Biochemist: The target is the tail completion protein gp17 from Alphaproteobacteria: MNSEQGAAGALVSALVTVLREVAGLSQVSDGIPLQAGDAAAVIEAGPETDWGFKGGEGAEVRVAILVTCGGETPARARLLVERTRAAVATIGPDLAGWTLVGLTMLRSRVVREAGPKWIAVVEYRARMMRATVLG

The starting design is a 91-residue minibinder: SDDELIAEIRRKLREKGLPPALRALERMVREERAAERREGGEGESAALRERLERFVQMLKNAPDEMSGEEFADDLRQLNERFARAARAAQQ

Predicted starting complex, target first:
Amino acid sequence: MNSEQGAAGALVSALVTVLREVAGLSQVSDGIPLQAGDAAAVIEAGPETDWGFKGGEGAEVRVAILVTCGGETPARARLLVERTRAAVATIGPDLAGWTLVGLTMLRSRVVREAGPKWIAVVEYRARMMRATVLG
Amino acid sequence: SDDELIAEIRRKLREKGLPPALRALERMVREERAAERREGGEGESAALRERLERFVQMLKNAPDEMSGEEFADDLRQLNERFARAARAAQQ
């Protein structure tokens, strides 16, 4: 069955699904939510470009996962990042009409915001190709 | 046939100058055929064909600038994802 969902949408949907199972994350959202909670993950899809001969068969998607939480040290944020990375490693191979080919972490960092809040940014590059539908 | 498909992939990989990807192809074929012999296979297996079809799809989609090392790494990741999914389905 063919899906009309684009590569970025398929990727974000899969990420939301697996990140909602991460222990210690109380909120997972596609994009910045109206009300931010403690220990939240926000998924921001970046640019999608063609990764193939013909448009629509292959795509390269950049995505960032922003994890925020409180704490006196970055230890909690680092733990949530490791759990996030472990969950991300489980997605695929099939993503709603797309096949996840390569998934590469580009960078990961944890920084302090004002007060006792920490923000971790984990960035990935996904390479995806349209799944072949078997009849 | 699988042999014809393998030959075509091999030719294309040589034309593009992608030695790490060619080595990945040869390893993949060797491993699948060894597994077929252990299981009493009769030649072409569904597992090898599926991996070859994914290889072909990757090759069609890979930009000319993609290095052979990048291709081989993506292929490894892809094959690992399918293997993990297959193991999970057996449980």

How does it sit on the target?

Structural biologist: All the structures and changes in binding here are predictions, not measurements. The binder uses helices 3 and 4 and the loop between them. Its M58 lies against target V101 and M129, while N61, P63 and M66 gather around target W51. On helix 4, E70 and D74 form salt bridges with target R127, and Q77, R81 and R84 hydrogen-bond to the target's backbone.

Biochemist: Is the K60R+R81E+F82V variant predicted to be the better binder?

Structural biologist: No, it is predicted to be far worse than the start, with no reliable placement. Originally, R81 lies against target P93 and L100 and bonds to the backbone of V101, F82 touches target P93 and T99, and K60 only grazes target F53. Glutamate cannot donate arginine's hydrogen bond and valine covers less surface than phenylalanine. Either could matter, but their effects aren't separated.

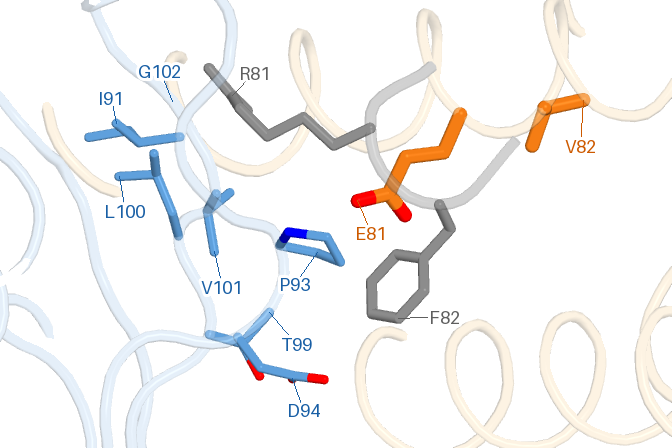
R81E and F82V overlaid on the earlier pose near target P93, L100 and V101, with old side chains gray, new ones orange and target residues blue. The close-ups each come from a single predicted structure, whose polar contacts are dashed; only those that persist from model to model count as bonds in the text.

Biochemist: Describe the change in predicted affinity from P63V+R84H.

Structural biologist: Predicted affinity falls sharply, and no convincing complex emerges. In the starting design, P63 rests on target W51 and R84 bonds to the backbone of target A89. Valine may loosen the loop, and histidine may be too short to keep that bond.

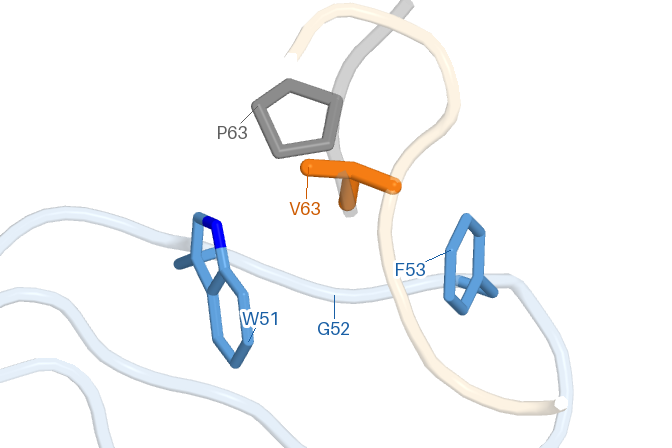
P63V beside target W51, G52 and F53.

Biochemist: Can M58N+K60V be regarded as beneficial for engaging the target?

Structural biologist: No, it is predicted to be highly detrimental, leaving the binder's position uncertain. M58 sits against target V101 and M129, a greasy patch that probably suits a short, polar asparagine poorly. K60 has little contact to lose, though valine's low helix propensity could contribute.

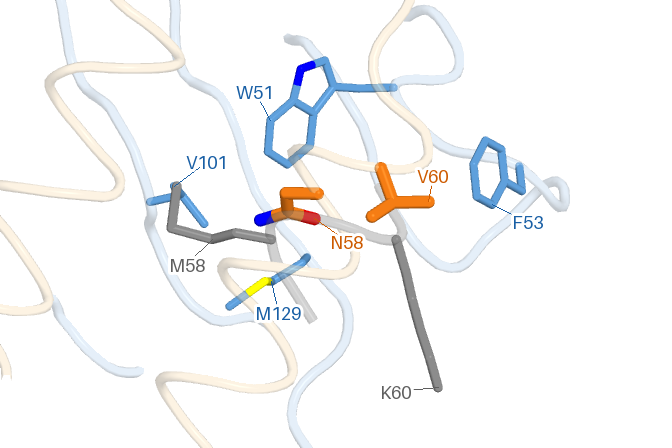
M58N and K60V overlaid on the earlier pose, with target W51, F53, V101 and M129.

Biochemist: True or false: compared with the starting design, Q77R changes binding very little.

Structural biologist: False; predicted binding deteriorates greatly, with no dependable pose. Q77 fits against target G102 and bonds to the backbone of L103. A longer, charged arginine may not fit so close to that strand.

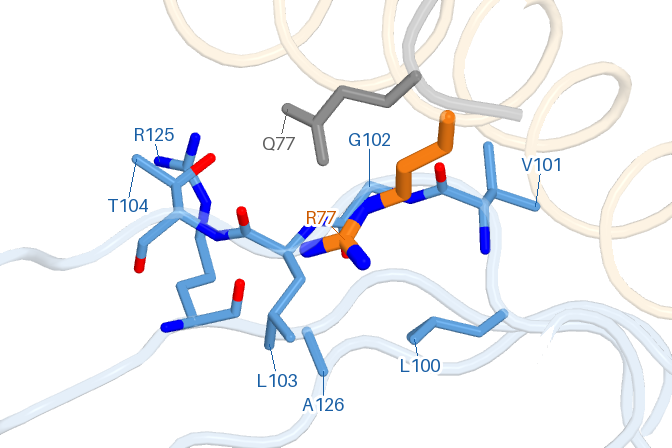
Q77R overlaid on the earlier pose near target G102, L103 and R125.

Biochemist: True or false: N61M makes the design a weaker binder.

Structural biologist: False, it is predicted to become stronger, and this is now the best design so far. N61 touches target W51 and E57 and bonds to the backbones of G52 and G58. Methionine keeps W51 and E57, adds target M129, and pairs its backbone with target F53 instead. It plausibly fills the hydrophobic patch more fully. Elsewhere, binder R54 gains a hydrogen bond to target T99, while binder M66 leaves W51.

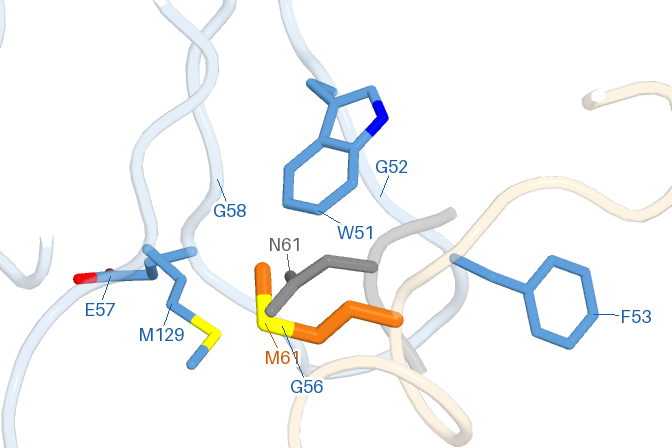
N61M among target W51, F53, E57 and M129.

Biochemist: With N61M kept, is the M58F+D64P+D74E variant predicted to bind better?

Structural biologist: Yes, it is predicted better, and all three carry forward. F58 keeps methionine's contacts with target V101 and M129 and also reaches W51. D74 touches target V101 and pairs with R127, whereas the longer E74 pairs with both target R125 and R127 and bonds to the backbone of G102. Position 64 has no consistent contact before or after, though proline may stiffen the loop, where M66 returns to target W51. No single mutation can take the credit.

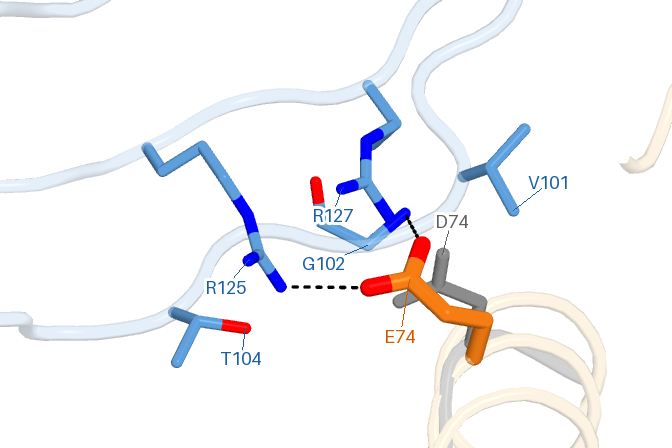
D74E with target G102, R125 and R127.

Biochemist: How does predicted affinity change with F71I?

Structural biologist: Predicted affinity rises, so I71 stays. Neither side chain holds a contact with the target. Binder E74 gains packing against target V101, and binder E70 loses a salt bridge to target R125. Helix 4 may settle differently, but the contacts don't clearly explain the gain.

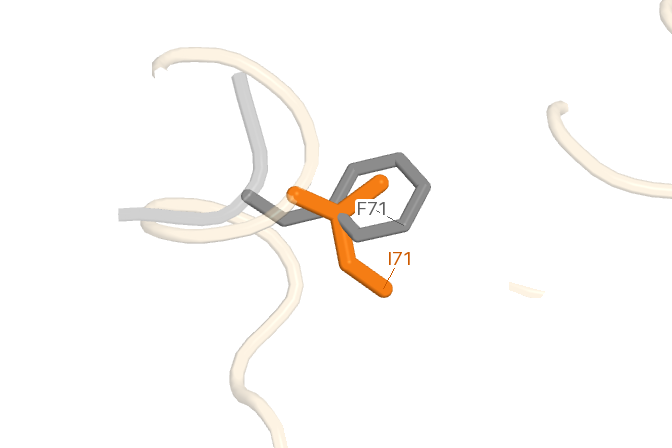
F71I, with no target residue near enough to draw.

Biochemist: Can P63V on its own be regarded as beneficial?

Structural biologist: No, it is predicted to be severely detrimental, and the binder can't be placed with confidence. In the best design so far, P63 nestles against target W51 and G52. Valine is also hydrophobic, so proline's ring shape or its restraint on the backbone is probably what counts.

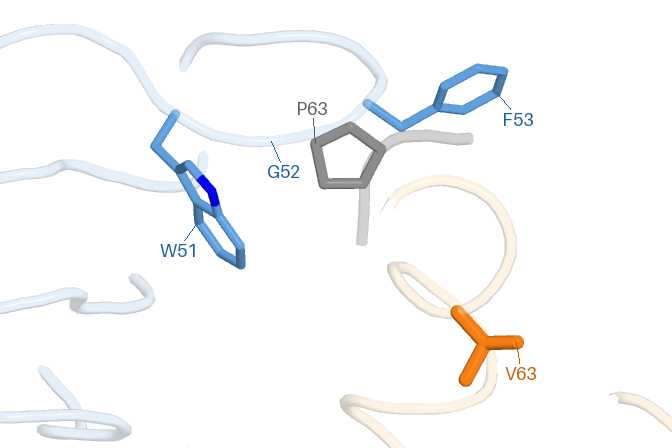
P63V overlaid on the earlier pose beside target W51, G52 and F53.

Biochemist: True or false: compared with the best design so far, F55A changes binding very little.

Structural biologist: False; modelled binding deteriorates greatly. Neither F55 nor A55 has a lasting target contact, but neighboring R54 loses its packing and hydrogen bond with target T99, while binder Q57 and M61 pick up target L134 and V133, respectively. The ring may support helix 3 from within the binder.

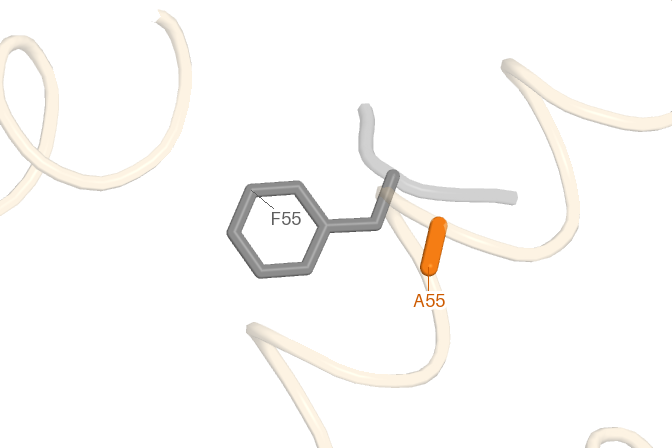
F55A, with no target residue in drawing range.

Biochemist: True or false: L5R weakens binding.

Structural biologist: False; predicted binding barely shifts, and the mutation isn't kept. Position 5, on helix 1, stays clear of the target either way. Binder E74 and Q77 lose some packing and M61 gains some, with little apparent consequence.

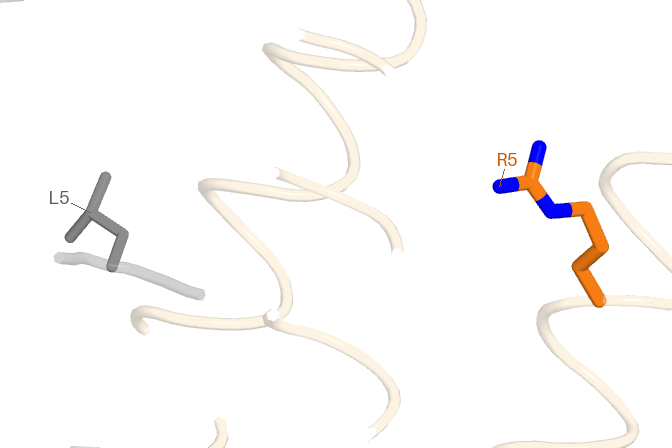
L5R, with the old binder overlaid on the new pose and no target residue nearby.

Biochemist: Is the E50D+E74R+R81N variant predicted to be the better binder?

Structural biologist: No, it is predicted far worse and has no trustworthy pose. E74R puts a positive charge where glutamate pairs with target R125 and R127. Asparagine probably cannot span R81's reach to the backbones of target L100 and V101. E50D keeps a negative charge at a position near target D94. The first two seem likelier causes, but neither is isolated.

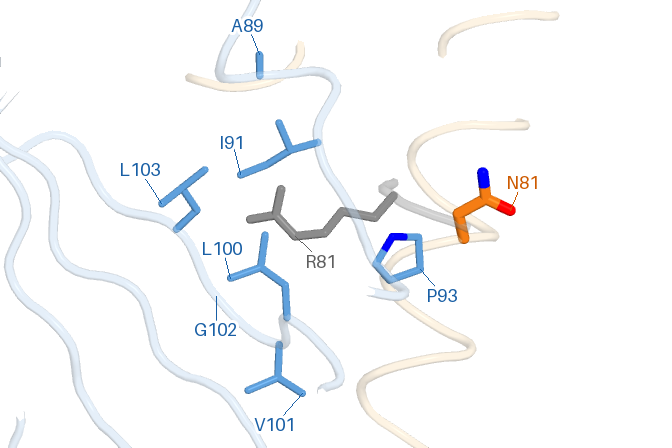
R81N near target P93, L100 and V101.

Biochemist: Describe what E65S does to predicted affinity.

Structural biologist: Predicted affinity holds steady, so E65 remains. Neither residue at this loop position engages the target consistently. Binder E74 shifts its packing from target V101 to G102, and binder R54 stops packing against target T99.

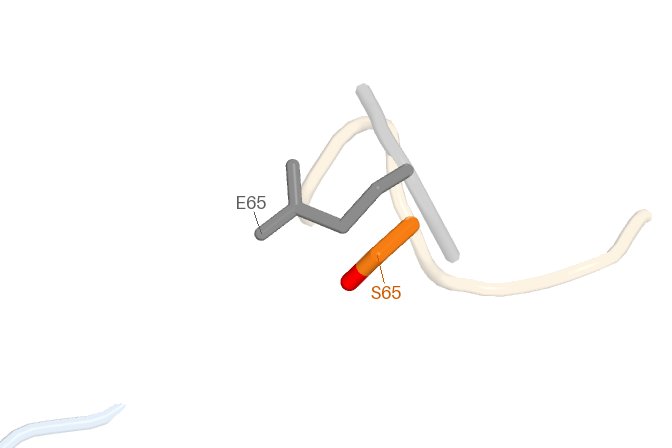
E65S, with no target residue close enough to show.

Biochemist: Can R81K+F82W be considered beneficial?

Structural biologist: No, the prediction is strongly unfavorable, with no settled binding mode. R81 bonds to the backbones of target L100 and V101, and both it and F82 touch target P93. Lysine keeps the charge but lacks arginine's broad, flat array of hydrogen-bond donors, and tryptophan may crowd P93. Either could be responsible.

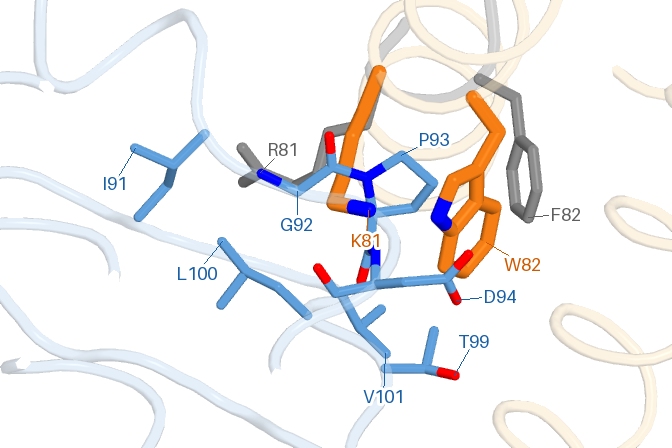
R81K and F82W overlaid on the earlier pose near target P93, L100 and V101.

Biochemist: True or false: Q57N+L78T makes very little difference to binding.

Structural biologist: False; predicted binding drops steeply and the docking becomes uncertain. Q57 lies against target M129 and bonds to the backbone of R130, which asparagine, one carbon shorter, may miss. L78 covers target V101, and threonine is smaller, more polar and less suited to a helix. Both may contribute.

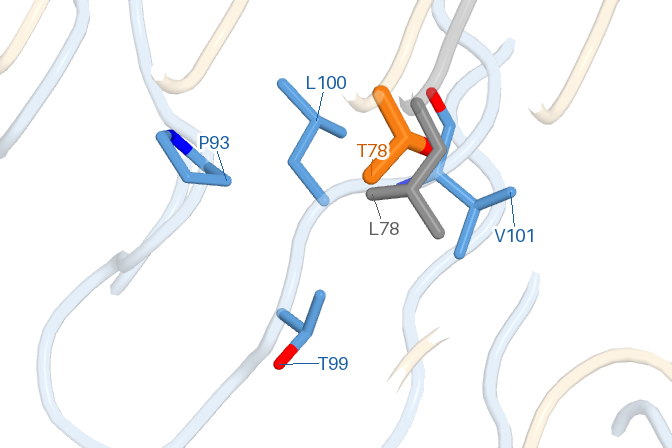
L78T overlaid on the earlier pose near target T99 and V101.

Biochemist: True or false: D2L+K60E makes the binder weaker.

Structural biologist: False, it is predicted to become stronger, and both mutations are kept. Position 2, on helix 1, has no regular target contact either way. K60 brushes target F53, and E60 also brushes target K54, whose positive charge may favor glutamate. Binder E74 gains packing on target R127, while binder R54 loses its bond to target T99. These contacts don't establish which mutation helps.

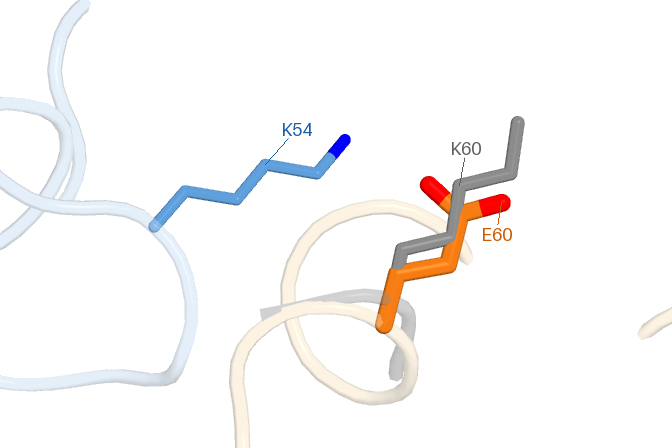
K60E near target K54.

Biochemist: Is the L5R+E65S variant predicted to improve on that?

Structural biologist: No, it is predicted worse, although each mutation alone is about neutral on the preceding design. Neither position gains a target contact. Binder R54 gains a salt bridge with target D94, but binder E74 loses its packing on target V101 and its bond to the backbone of G102, suggesting an indirect cost.

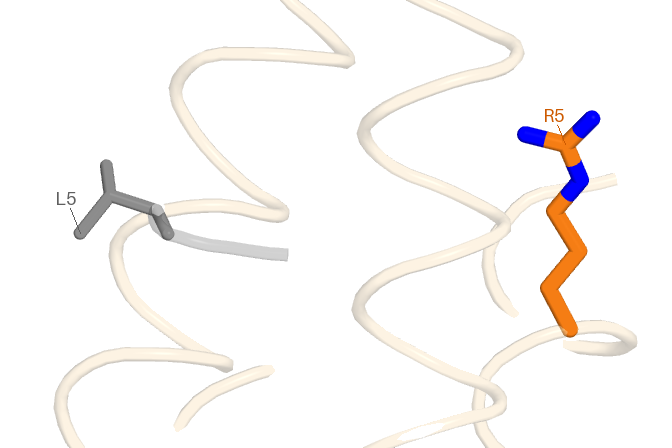
L5R, with the old binder superimposed on the new pose and no target residue in range.

Biochemist: Describe the change in predicted affinity with E50H+R84V.

Structural biologist: Predicted affinity falls a long way, without a credible pose. E50H removes a negative charge near target D94, which looks helpful in principle, while R84V shortens a side chain resting on target T90. Losing that contact or disturbing helix 4 may be the cost, though histidine could also be at fault.

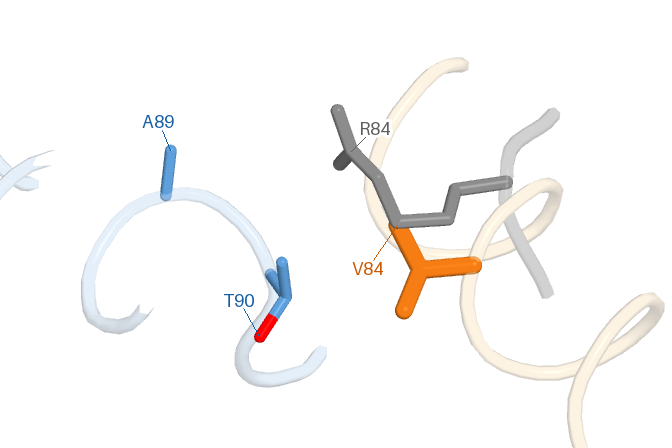
R84V overlaid on the earlier pose beside target A89 and T90.

Biochemist: Can F55A be regarded as beneficial on the best design so far, now carrying D2L+K60E?

Structural biologist: No, it is again predicted to be very detrimental. Position 55 still makes no stable target contact, and the only loss is binder E74's packing on target R127. That hardly explains so large a drop, which again suggests a role in the binder's own fold.

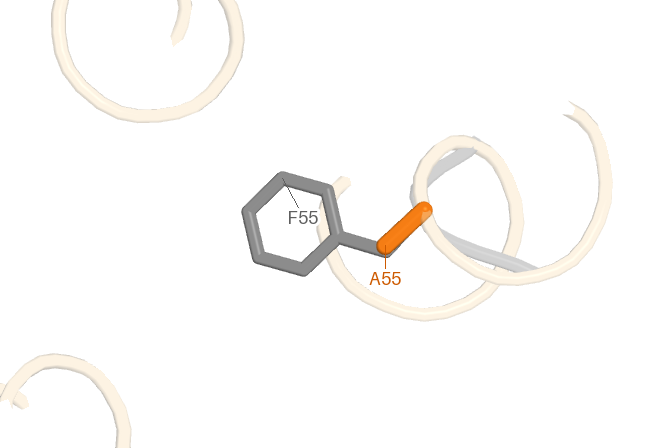
F55A, with no target residue near enough to appear.

Biochemist: Which design is best overall?

Structural biologist: The one carrying D2L+M58F+K60E+N61M+D64P+F71I+D74E, which is predicted to bind far better than the start, with a confidently modelled interface: SLDELIAEIRRKLREKGLPPALRALERMVREERAAERREGGEGESAALRERLERFVQFLEMAPPEMSGEEIADELRQLNERFARAARAAQQ

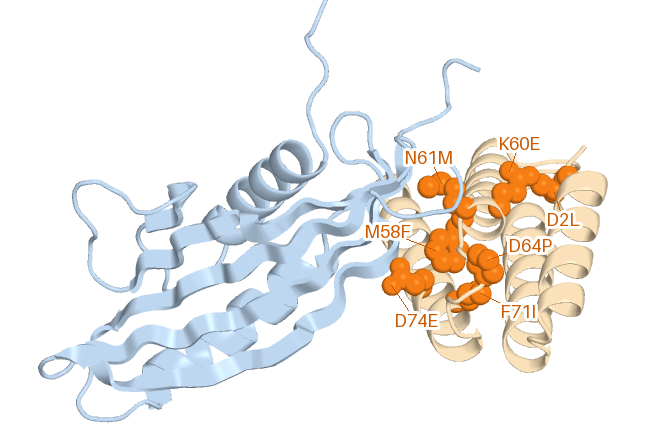
The final complex, with the target pale blue, the binder pale orange and side chains that differ from the start as orange spheres.

Biochemist: What does this target want from a binder?

Structural biologist: The predictions favor large hydrophobic side chains at binder positions 58 and 61, covering the patch formed by target W51, V101 and M129, with proline at 63 against W51. They favor acidic residues at 70 and 74 facing target R127, with glutamate at 74 also reaching R125. Binder Q57, Q77 and R81 supply long polar side chains that bond to the target's backbone, while L78, F82 and R84 cover target V101, P93 and T90, respectively. Away from the interface, they favor isoleucine at 71 and phenylalanine at 55.

The clearest things to avoid are valine at 63, arginine at 77 and alanine at 55, each predicted to be very costly alone. Variants that put small polar residues at 58 or 78, shorten Q57, reverse the charge at 74, or replace R81, F82 or R84 also fare badly in the predictions, though that evidence comes only from combined mutations.